# Tuning a minibinder against a Pithovirus HeH/LEM domain protein

The starting design is an 86-residue helical minibinder that lays its first and third helices against a HeH/LEM domain protein from Pithoviruses.

Target sequence: MQSLTEGNRKYCRCLLKVAIKQSDECLRTKAWGSGKCYSPYAVCTKSVGHQSHKCYYDYSLLSDALIRTWFVLHNKPVPTPFNRDSAIAILESHL

Starting design: PSKAQVMQTVKTLMTLIDQIVAELGPEYADIIKKLKKIKKKYKKLVDSGEPAKKFKRIAKKLQKEHAMVIQKLILMKHMNAMDKNN

Modelled complex:
Amino acid sequence: MQSLTEGNRKYCRCLLKVAIKQSDECLRTKAWGSGKCYSPYAVCTKSVGHQSHKCYYDYSLLSDALIRTWFVLHNKPVPTPFNRDSAIAILESHL
Amino acid sequence: PSKAQVMQTVKTLMTLIDQIVAELGPEYADIIKKLKKIKKKYKKLVDSGEPAKKFKRIAKKLQKEHAMVIQKLILMKHMNAMDKNN
Repeated sequence: MQSLTEGNRKYCRCLLKVAIKQSDECLRTKAWGSGKCYSPYAVCTKSVGHQSHKCYYDYSLLSDALIRTWFVLHNKPVPTPFNRDSAIAILESHL
Repeated sequence: PSKAQVMQTVKTLMTLIDQIVAELGPEYADIIKKLKKIKKKYKKLVDSGEPAKKFKRIAKKLQKEHAMVIQKLILMKHMNAMDKNN
């Protein structure tokens, strides 16, 4: 009997794997369905099956330097005072 | 923003590249290579003396390239974390 947690993990990993392989333009524009850009959701639903649970990613592995870089490159004000949990929440809402 | 403000942003990004590269392990070798290449392009721009309009245009192009590398790094960190957890 296969666990729903196992299926969700496979689906979420598939989403990341497909997204990583998309062209830079596709990742920037997120123009899924444009013919050049394939939706990770569509690809992974076909290959793994639809999962009803949201994907939870462990943001604790992101360093302060990586988080700050993301904010600078996206013209987002760094939370003041700097707080990892606040910064991660903002970052997560844009993914 | 002025050339001076954009130049300060670029210098900040170069420092952050050094910090990120120092903390990444060998599984991120391709990312490290891309970040070091971007840093070299930032340094060339900073040293170039380009007038404000051209400076800002080049900086924006490099920052877009940099952002894509960072996005891929974040995705890879999530994927690697999932591979280590059940």

The binder's first helix rests on the target helix bearing Ala65, Thr69 and Leu73. Its third helix crosses that same surface and extends over the target's Leu27, Ile20, Leu16, Tyr57 and Arg13.

All structures here are computed, and every effect on binding is inferred from those models rather than measured. Each candidate adds mutations to the template, the best design so far.

## 1. Lys72Arg

Problem: What does Lys72Arg do in the binder's third helix?

Solution: It is predicted to improve binding and enters the template. Lysine already forms a salt bridge with target Asp24 and touches target Leu27. Arginine keeps both and adds hydrogen bonds to the target backbone at Ile20 and Gln22. Its broad guanidinium group, rich in hydrogen-bond donors, probably explains the gain.

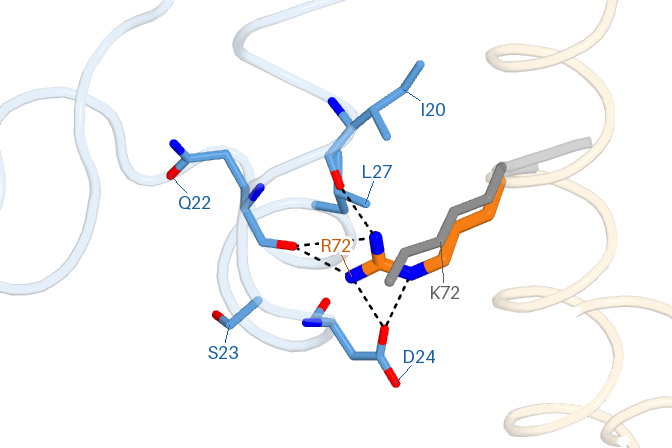
Lys72Arg, with the old side chain in gray, the new one in orange, and target residues including Ile20, Gln22, Asp24 and Leu27 in blue. Here and below, any dashes link polar atoms that lie close in one sampled model; the text follows the consensus of the predictions, so the two can differ.

## 2. Ile58Lys

Problem: Does adding a charge to the third helix with Ile58Lys matter?

Solution: The prediction hardly moves, so the template stands. Neither side chain makes steady contact with the target.

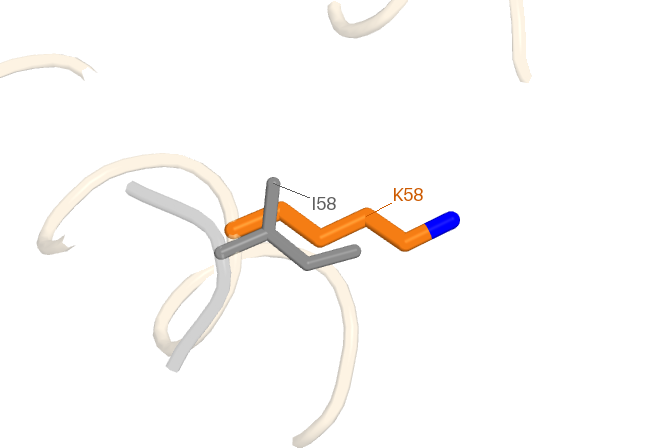
Ile58Lys, with no target residue near enough to draw.

## 3. Met68Lys and Met76Leu

Problem: How do Met68Lys and Met76Leu, both in the third helix, fare together?

Solution: The pair comes out behind in the prediction and is dropped. Binder Met68 lies against target Asp24, Leu27 and Arg28, whereas lysine retains only Asp24. Leu76 settles onto target Ile20, which methionine only grazed, but binder Arg72 loses target Leu27. A positive charge near target Arg28 may be unwelcome, though neither mutation is tested alone.

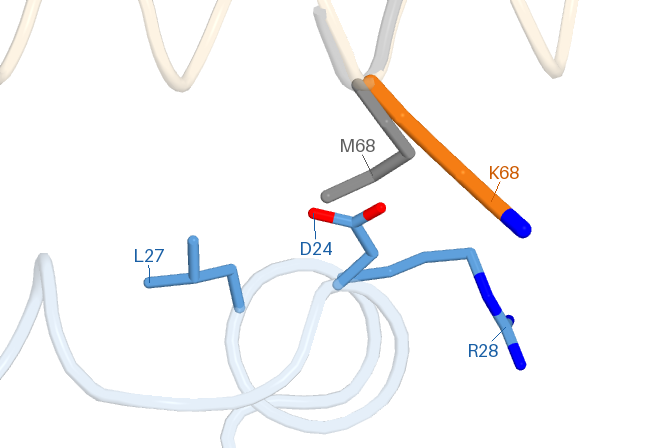
Met68Lys beside target Asp24, Leu27 and Arg28.

## 4. Gln19Glu

Problem: What follows when Gln19Glu puts an acid in the first helix?

Solution: Predicted binding stays level, and the template keeps glutamine. Both residues merely brush target Ala65, which offers no charge to pair with.

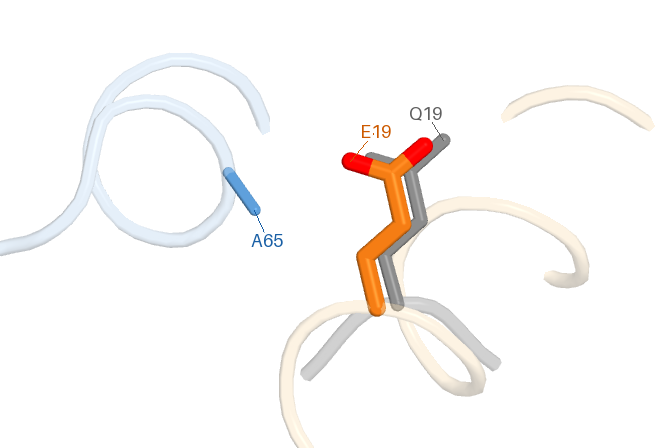
Gln19Glu near target Ala65.

## 5. Glu23Asp

Problem: Does shortening a first-helix acid with Glu23Asp make a difference?

Solution: The candidate ties with the template in the prediction and is set aside. Glutamate hydrogen-bonds to target Ser63, while aspartate scarcely reaches it, suggesting that this bond contributes little.

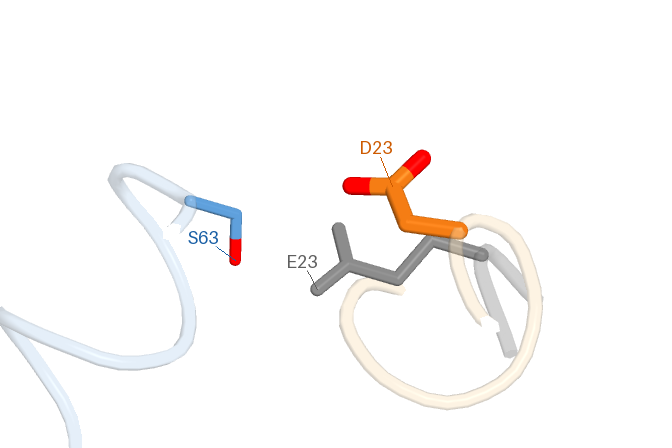
Glu23Asp near target Ser63.

## 6. Arg72Met

Problem: What happens when Arg72Met puts an uncharged side chain in the third helix?

Solution: It is predicted to impair binding, so arginine stays. Methionine can make neither the salt bridge to target Asp24 nor the backbone hydrogen bonds. The binder shifts, leaving Met72 against target Leu16, Ala19 and Ile20. Binder Lys34 now pairs with target Asp24, but binder Lys61 approaches the like-charged target Arg28, and binder Met68, Leu75 and His78 lose some packing. Arginine apparently helps fix the binder's position.

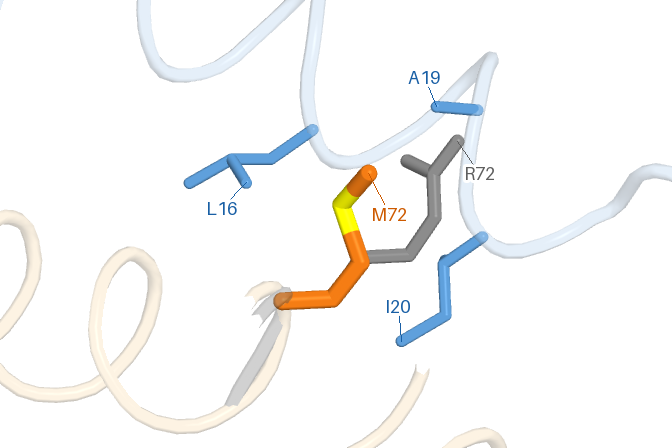
Arg72Met with target Leu16, Ala19 and Ile20, the old binder overlaid on the new pose.

## 7. Leu13Phe

Problem: How does the first helix respond to an aromatic ring from Leu13Phe?

Solution: Predicted binding is much the same, and leucine remains. The ring keeps target Val72 and Leu73 and adds Thr69. However, binder Leu16 loses target Arg68 and binder Gln63 loses target Leu73, so gains and losses may cancel.

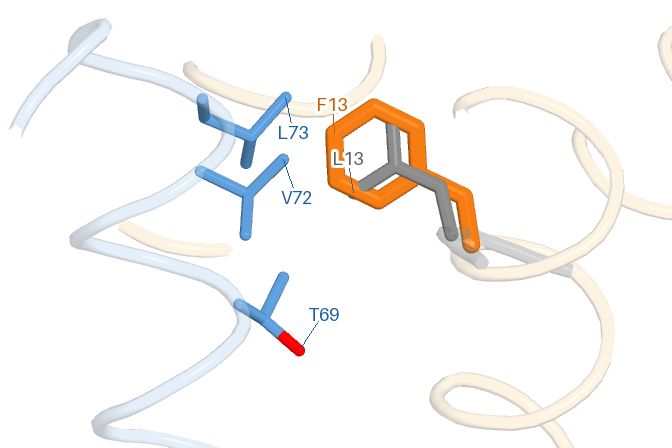
Leu13Phe with target Thr69, Val72 and Leu73.

## 8. Leu16Phe and Leu73Ala

Problem: What comes of pairing Leu16Phe in the binder's first helix with Leu73Ala in its third?

Solution: The prediction is a draw, leaving the template unchanged. Phe16 keeps target Arg68 and Thr69 but gives up Ala65. Ala73 is too short to hold leucine's contact with target Leu66, while binder His66 gains target Thr69. Both mutations could be neutral, or they could offset each other.

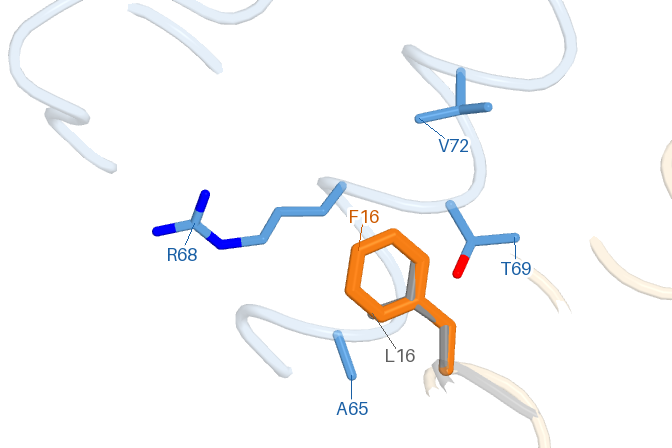
Leu16Phe with target Ala65, Arg68, Thr69 and Val72.

## 9. Ala67Val

Problem: Does a little more bulk in the third helix, from Ala67Val, change anything?

Solution: No real difference is predicted, so alanine is retained. Valine rests on target Leu73 just as alanine does, and finds no new partner.

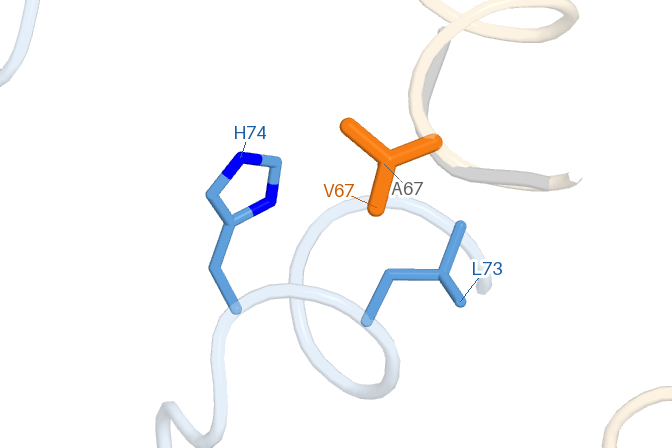
Ala67Val beside target Leu73 and His74.

## 10. Thr9Tyr and Leu75Phe

Problem: How do two new rings perform, from Thr9Tyr in the first helix and Leu75Phe in the third?

Solution: They finish even with the template in the prediction and are not kept. Tyr9, like threonine, only skims target Val72. Phe75 extends leucine's contact with target Ile20 to Leu16, Ala19 and Leu27, and binder Gln71 also gains Leu27. Binder His78 loses target Leu16, though, so the ring may partly displace existing packing.

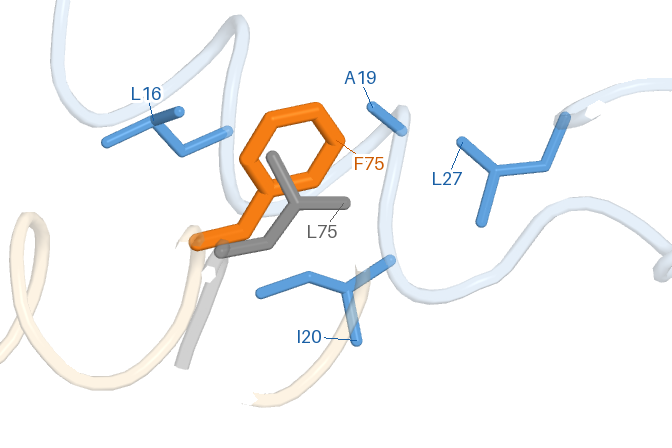
Leu75Phe among target Leu16, Ala19, Ile20 and Leu27.

## 11. Leu16Phe and Gln71Leu

Problem: What if the binder's Leu16Phe is combined with Gln71Leu in the third helix?

Solution: This candidate comes out ahead in the prediction, and both mutations join the template. Phe16 again lies on target Arg68 and Thr69. Gln71 lightly touches target Leu27 and Lys30, whereas leucine lightly touches Leu27 and Leu95, nonpolar neighbors that may suit it. Binder Gln19 now rests on target Ala65, and binder Asn86 hydrogen-bonds to target Arg13. These modest changes do not clearly explain the gain, and neither mutation can be credited alone.

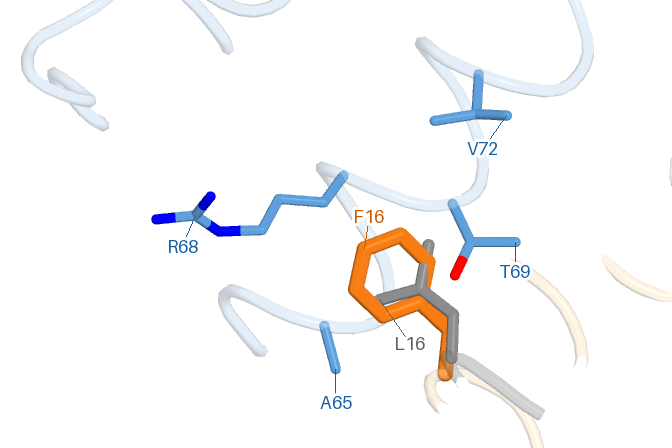
Leu16Phe alongside target Ala65, Arg68, Thr69 and Val72.

## 12. His78Leu

Problem: What is the effect of His78Leu, late in the third helix?

Solution: Binding is predicted to improve, and Leu78 is carried forward. Both residues sit against target Leu16, Tyr57 and Tyr59, a largely hydrophobic pocket that probably suits leucine better than polar histidine. Nearby, binder Ile74 gains target Trp70, and binder Lys77 meets target Leu61 and hydrogen-bonds to its backbone. The bond from binder Asn86 to target Arg13 is lost.

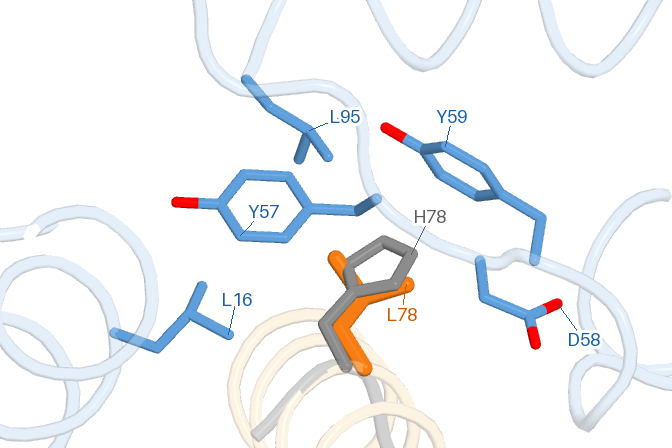
His78Leu with target residues including Leu16, Tyr57 and Tyr59.

## 13. Met68Ser

Problem: How does a small polar residue, from Met68Ser, do in the third helix?

Solution: The prediction barely changes, and methionine stays. Serine gives up target Leu27 but still touches target Asp24 and hydrogen-bonds to its backbone. A long hydrophobic side chain seems optional here.

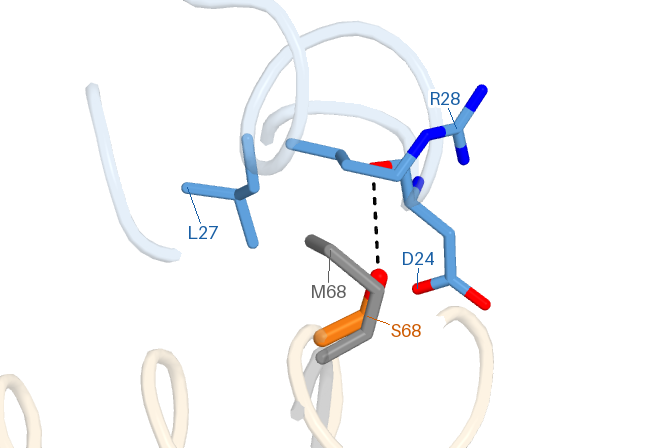
Met68Ser near target Asp24, Leu27 and Arg28.

## 14. Ile70Thr and Ala81Ser

Problem: What results from adding hydroxyl groups to the third helix with Ile70Thr and Ala81Ser?

Solution: Predicted binding holds steady, and neither is adopted. Binder Ile70 contacts target Leu66, Thr69, Trp70 and Leu73, but threonine keeps only Trp70. Ser81 retains alanine's contacts with target Asp58 and Leu61 and adds a hydrogen bond to Asp58. That bond may offset the lost packing, but the pair cannot be disentangled.

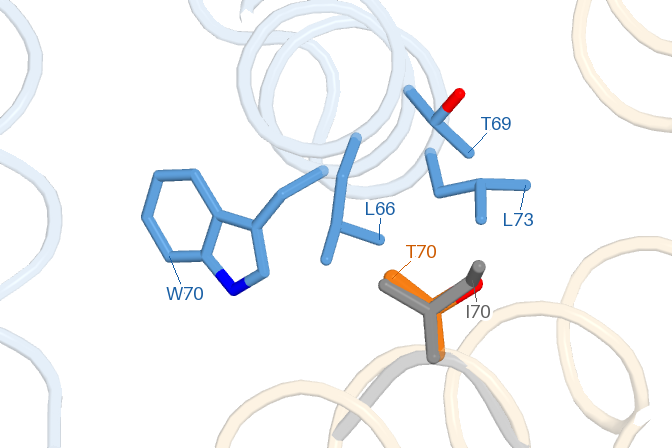
Ile70Thr with target Leu66, Thr69, Trp70 and Leu73.

## 15. Arg72Met

Problem: How does Arg72Met fare now that the template carries Phe16, Leu71 and Leu78?

Solution: It falls far behind in the prediction and is discarded. The model no longer places the binder with any confidence, so methionine's contacts cannot be described. The added hydrophobic residues apparently cannot replace arginine's hold on target Asp24 and the nearby backbone.

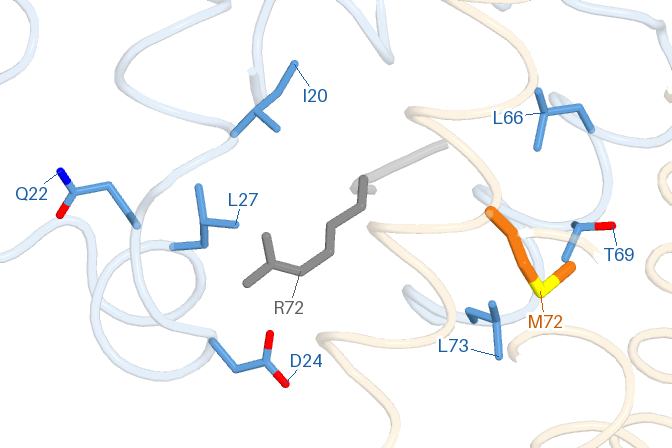
Arg72Met overlaid on the earlier design's pose, with target residues including Ile20, Gln22, Asp24 and Leu27.

## 16. Leu78Asp

Problem: What does an acid in the third helix, from Leu78Asp, bring?

Solution: It is predicted to impair binding severely, so leucine stays. Aspartate touches target Tyr57 and Tyr59 and even hydrogen-bonds to Tyr59, but loses target Leu16. Binder Ile74 and Lys77 also let go of target Trp70 and Leu61, respectively. Burying a charge probably costs much more than the hydrogen bond repays, consistent with leucine's advantage over histidine.

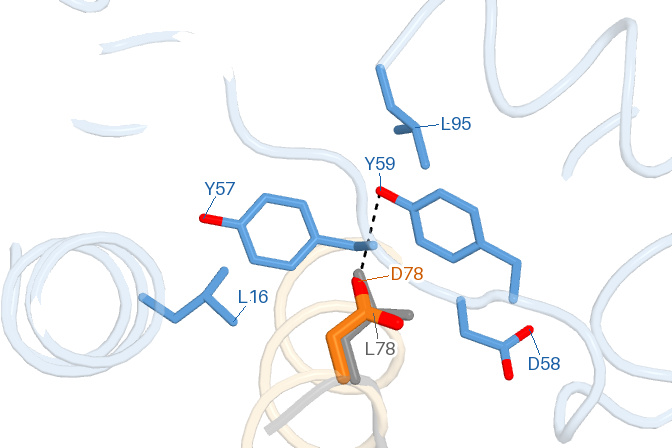
Leu78Asp with target Leu16, Tyr57, Asp58 and Tyr59.

## 17. Met68Lys and Arg72Tyr

Problem: How do Met68Lys and Arg72Tyr work together in the third helix?

Solution: The candidate comes out far behind in the prediction, and the template holds. Lys68 keeps target Asp24 but loses Leu27. Tyr72 merely leans on target Ile20, without arginine's salt bridge or backbone bonds, and binder Met79 loses target Arg13 and Ile20. The methionine results make arginine's removal a likely cause, although Lys68 may contribute too.

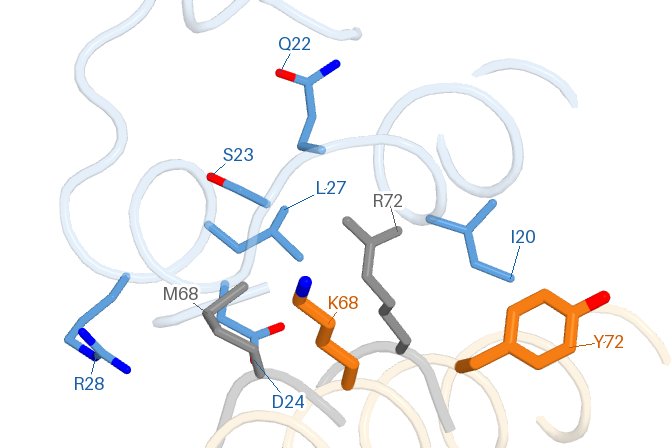
Arg72Tyr and Met68Lys with target residues including Ile20, Gln22, Asp24, Leu27 and Arg28.

## What this target wants

The best design is candidate 12, carrying Leu16Phe, Gln71Leu, Lys72Arg and His78Leu. It comes out far ahead of the start in the prediction, with a confidently modelled interface.

Final design: PSKAQVMQTVKTLMTFIDQIVAELGPEYADIIKKLKKIKKKYKKLVDSGEPAKKFKRIAKKLQKEHAMVILRLILMKLMNAMDKNN

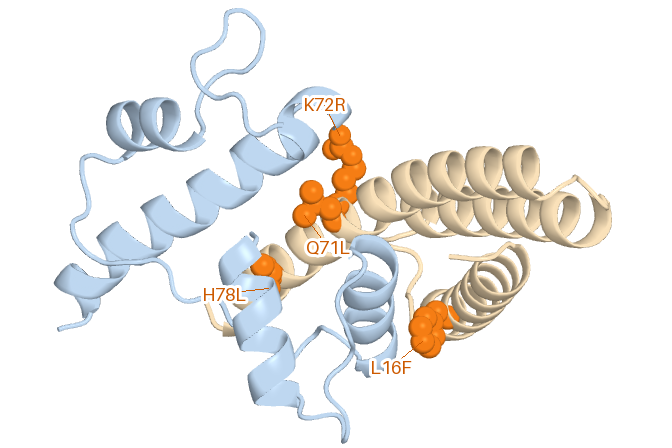
The final complex, with the target in pale blue, the binder in pale orange and side chains that differ from the start as orange spheres.

The predictions favor arginine at binder position 72, pairing with target Asp24 and bonding to the target backbone at Ile20 and Gln22. At binder position 78 they favor a nonpolar residue, leucine among those tried, against target Leu16, Tyr57 and Tyr59. They also favor binder Phe16 and Leu71 as a pair, resting in the final model on target Arg68 and Thr69 and on Leu27, respectively.

Around these, binder Ile70 and Ile74 cover target Leu66 and Trp70, binder Met79 and Met82 lie along the target helix bearing Arg13, and binder Asp83 pairs with target Arg9 and Arg13. The individual worth of these contacts is untested.

The predictions argue against removing binder Arg72 or placing an acid at binder position 78 and, less certainly, against lysine at binder position 68, which never appears alone. Extra bulk at binder positions 13 and 67, or new charges at 19 and 58, brings no predicted gain.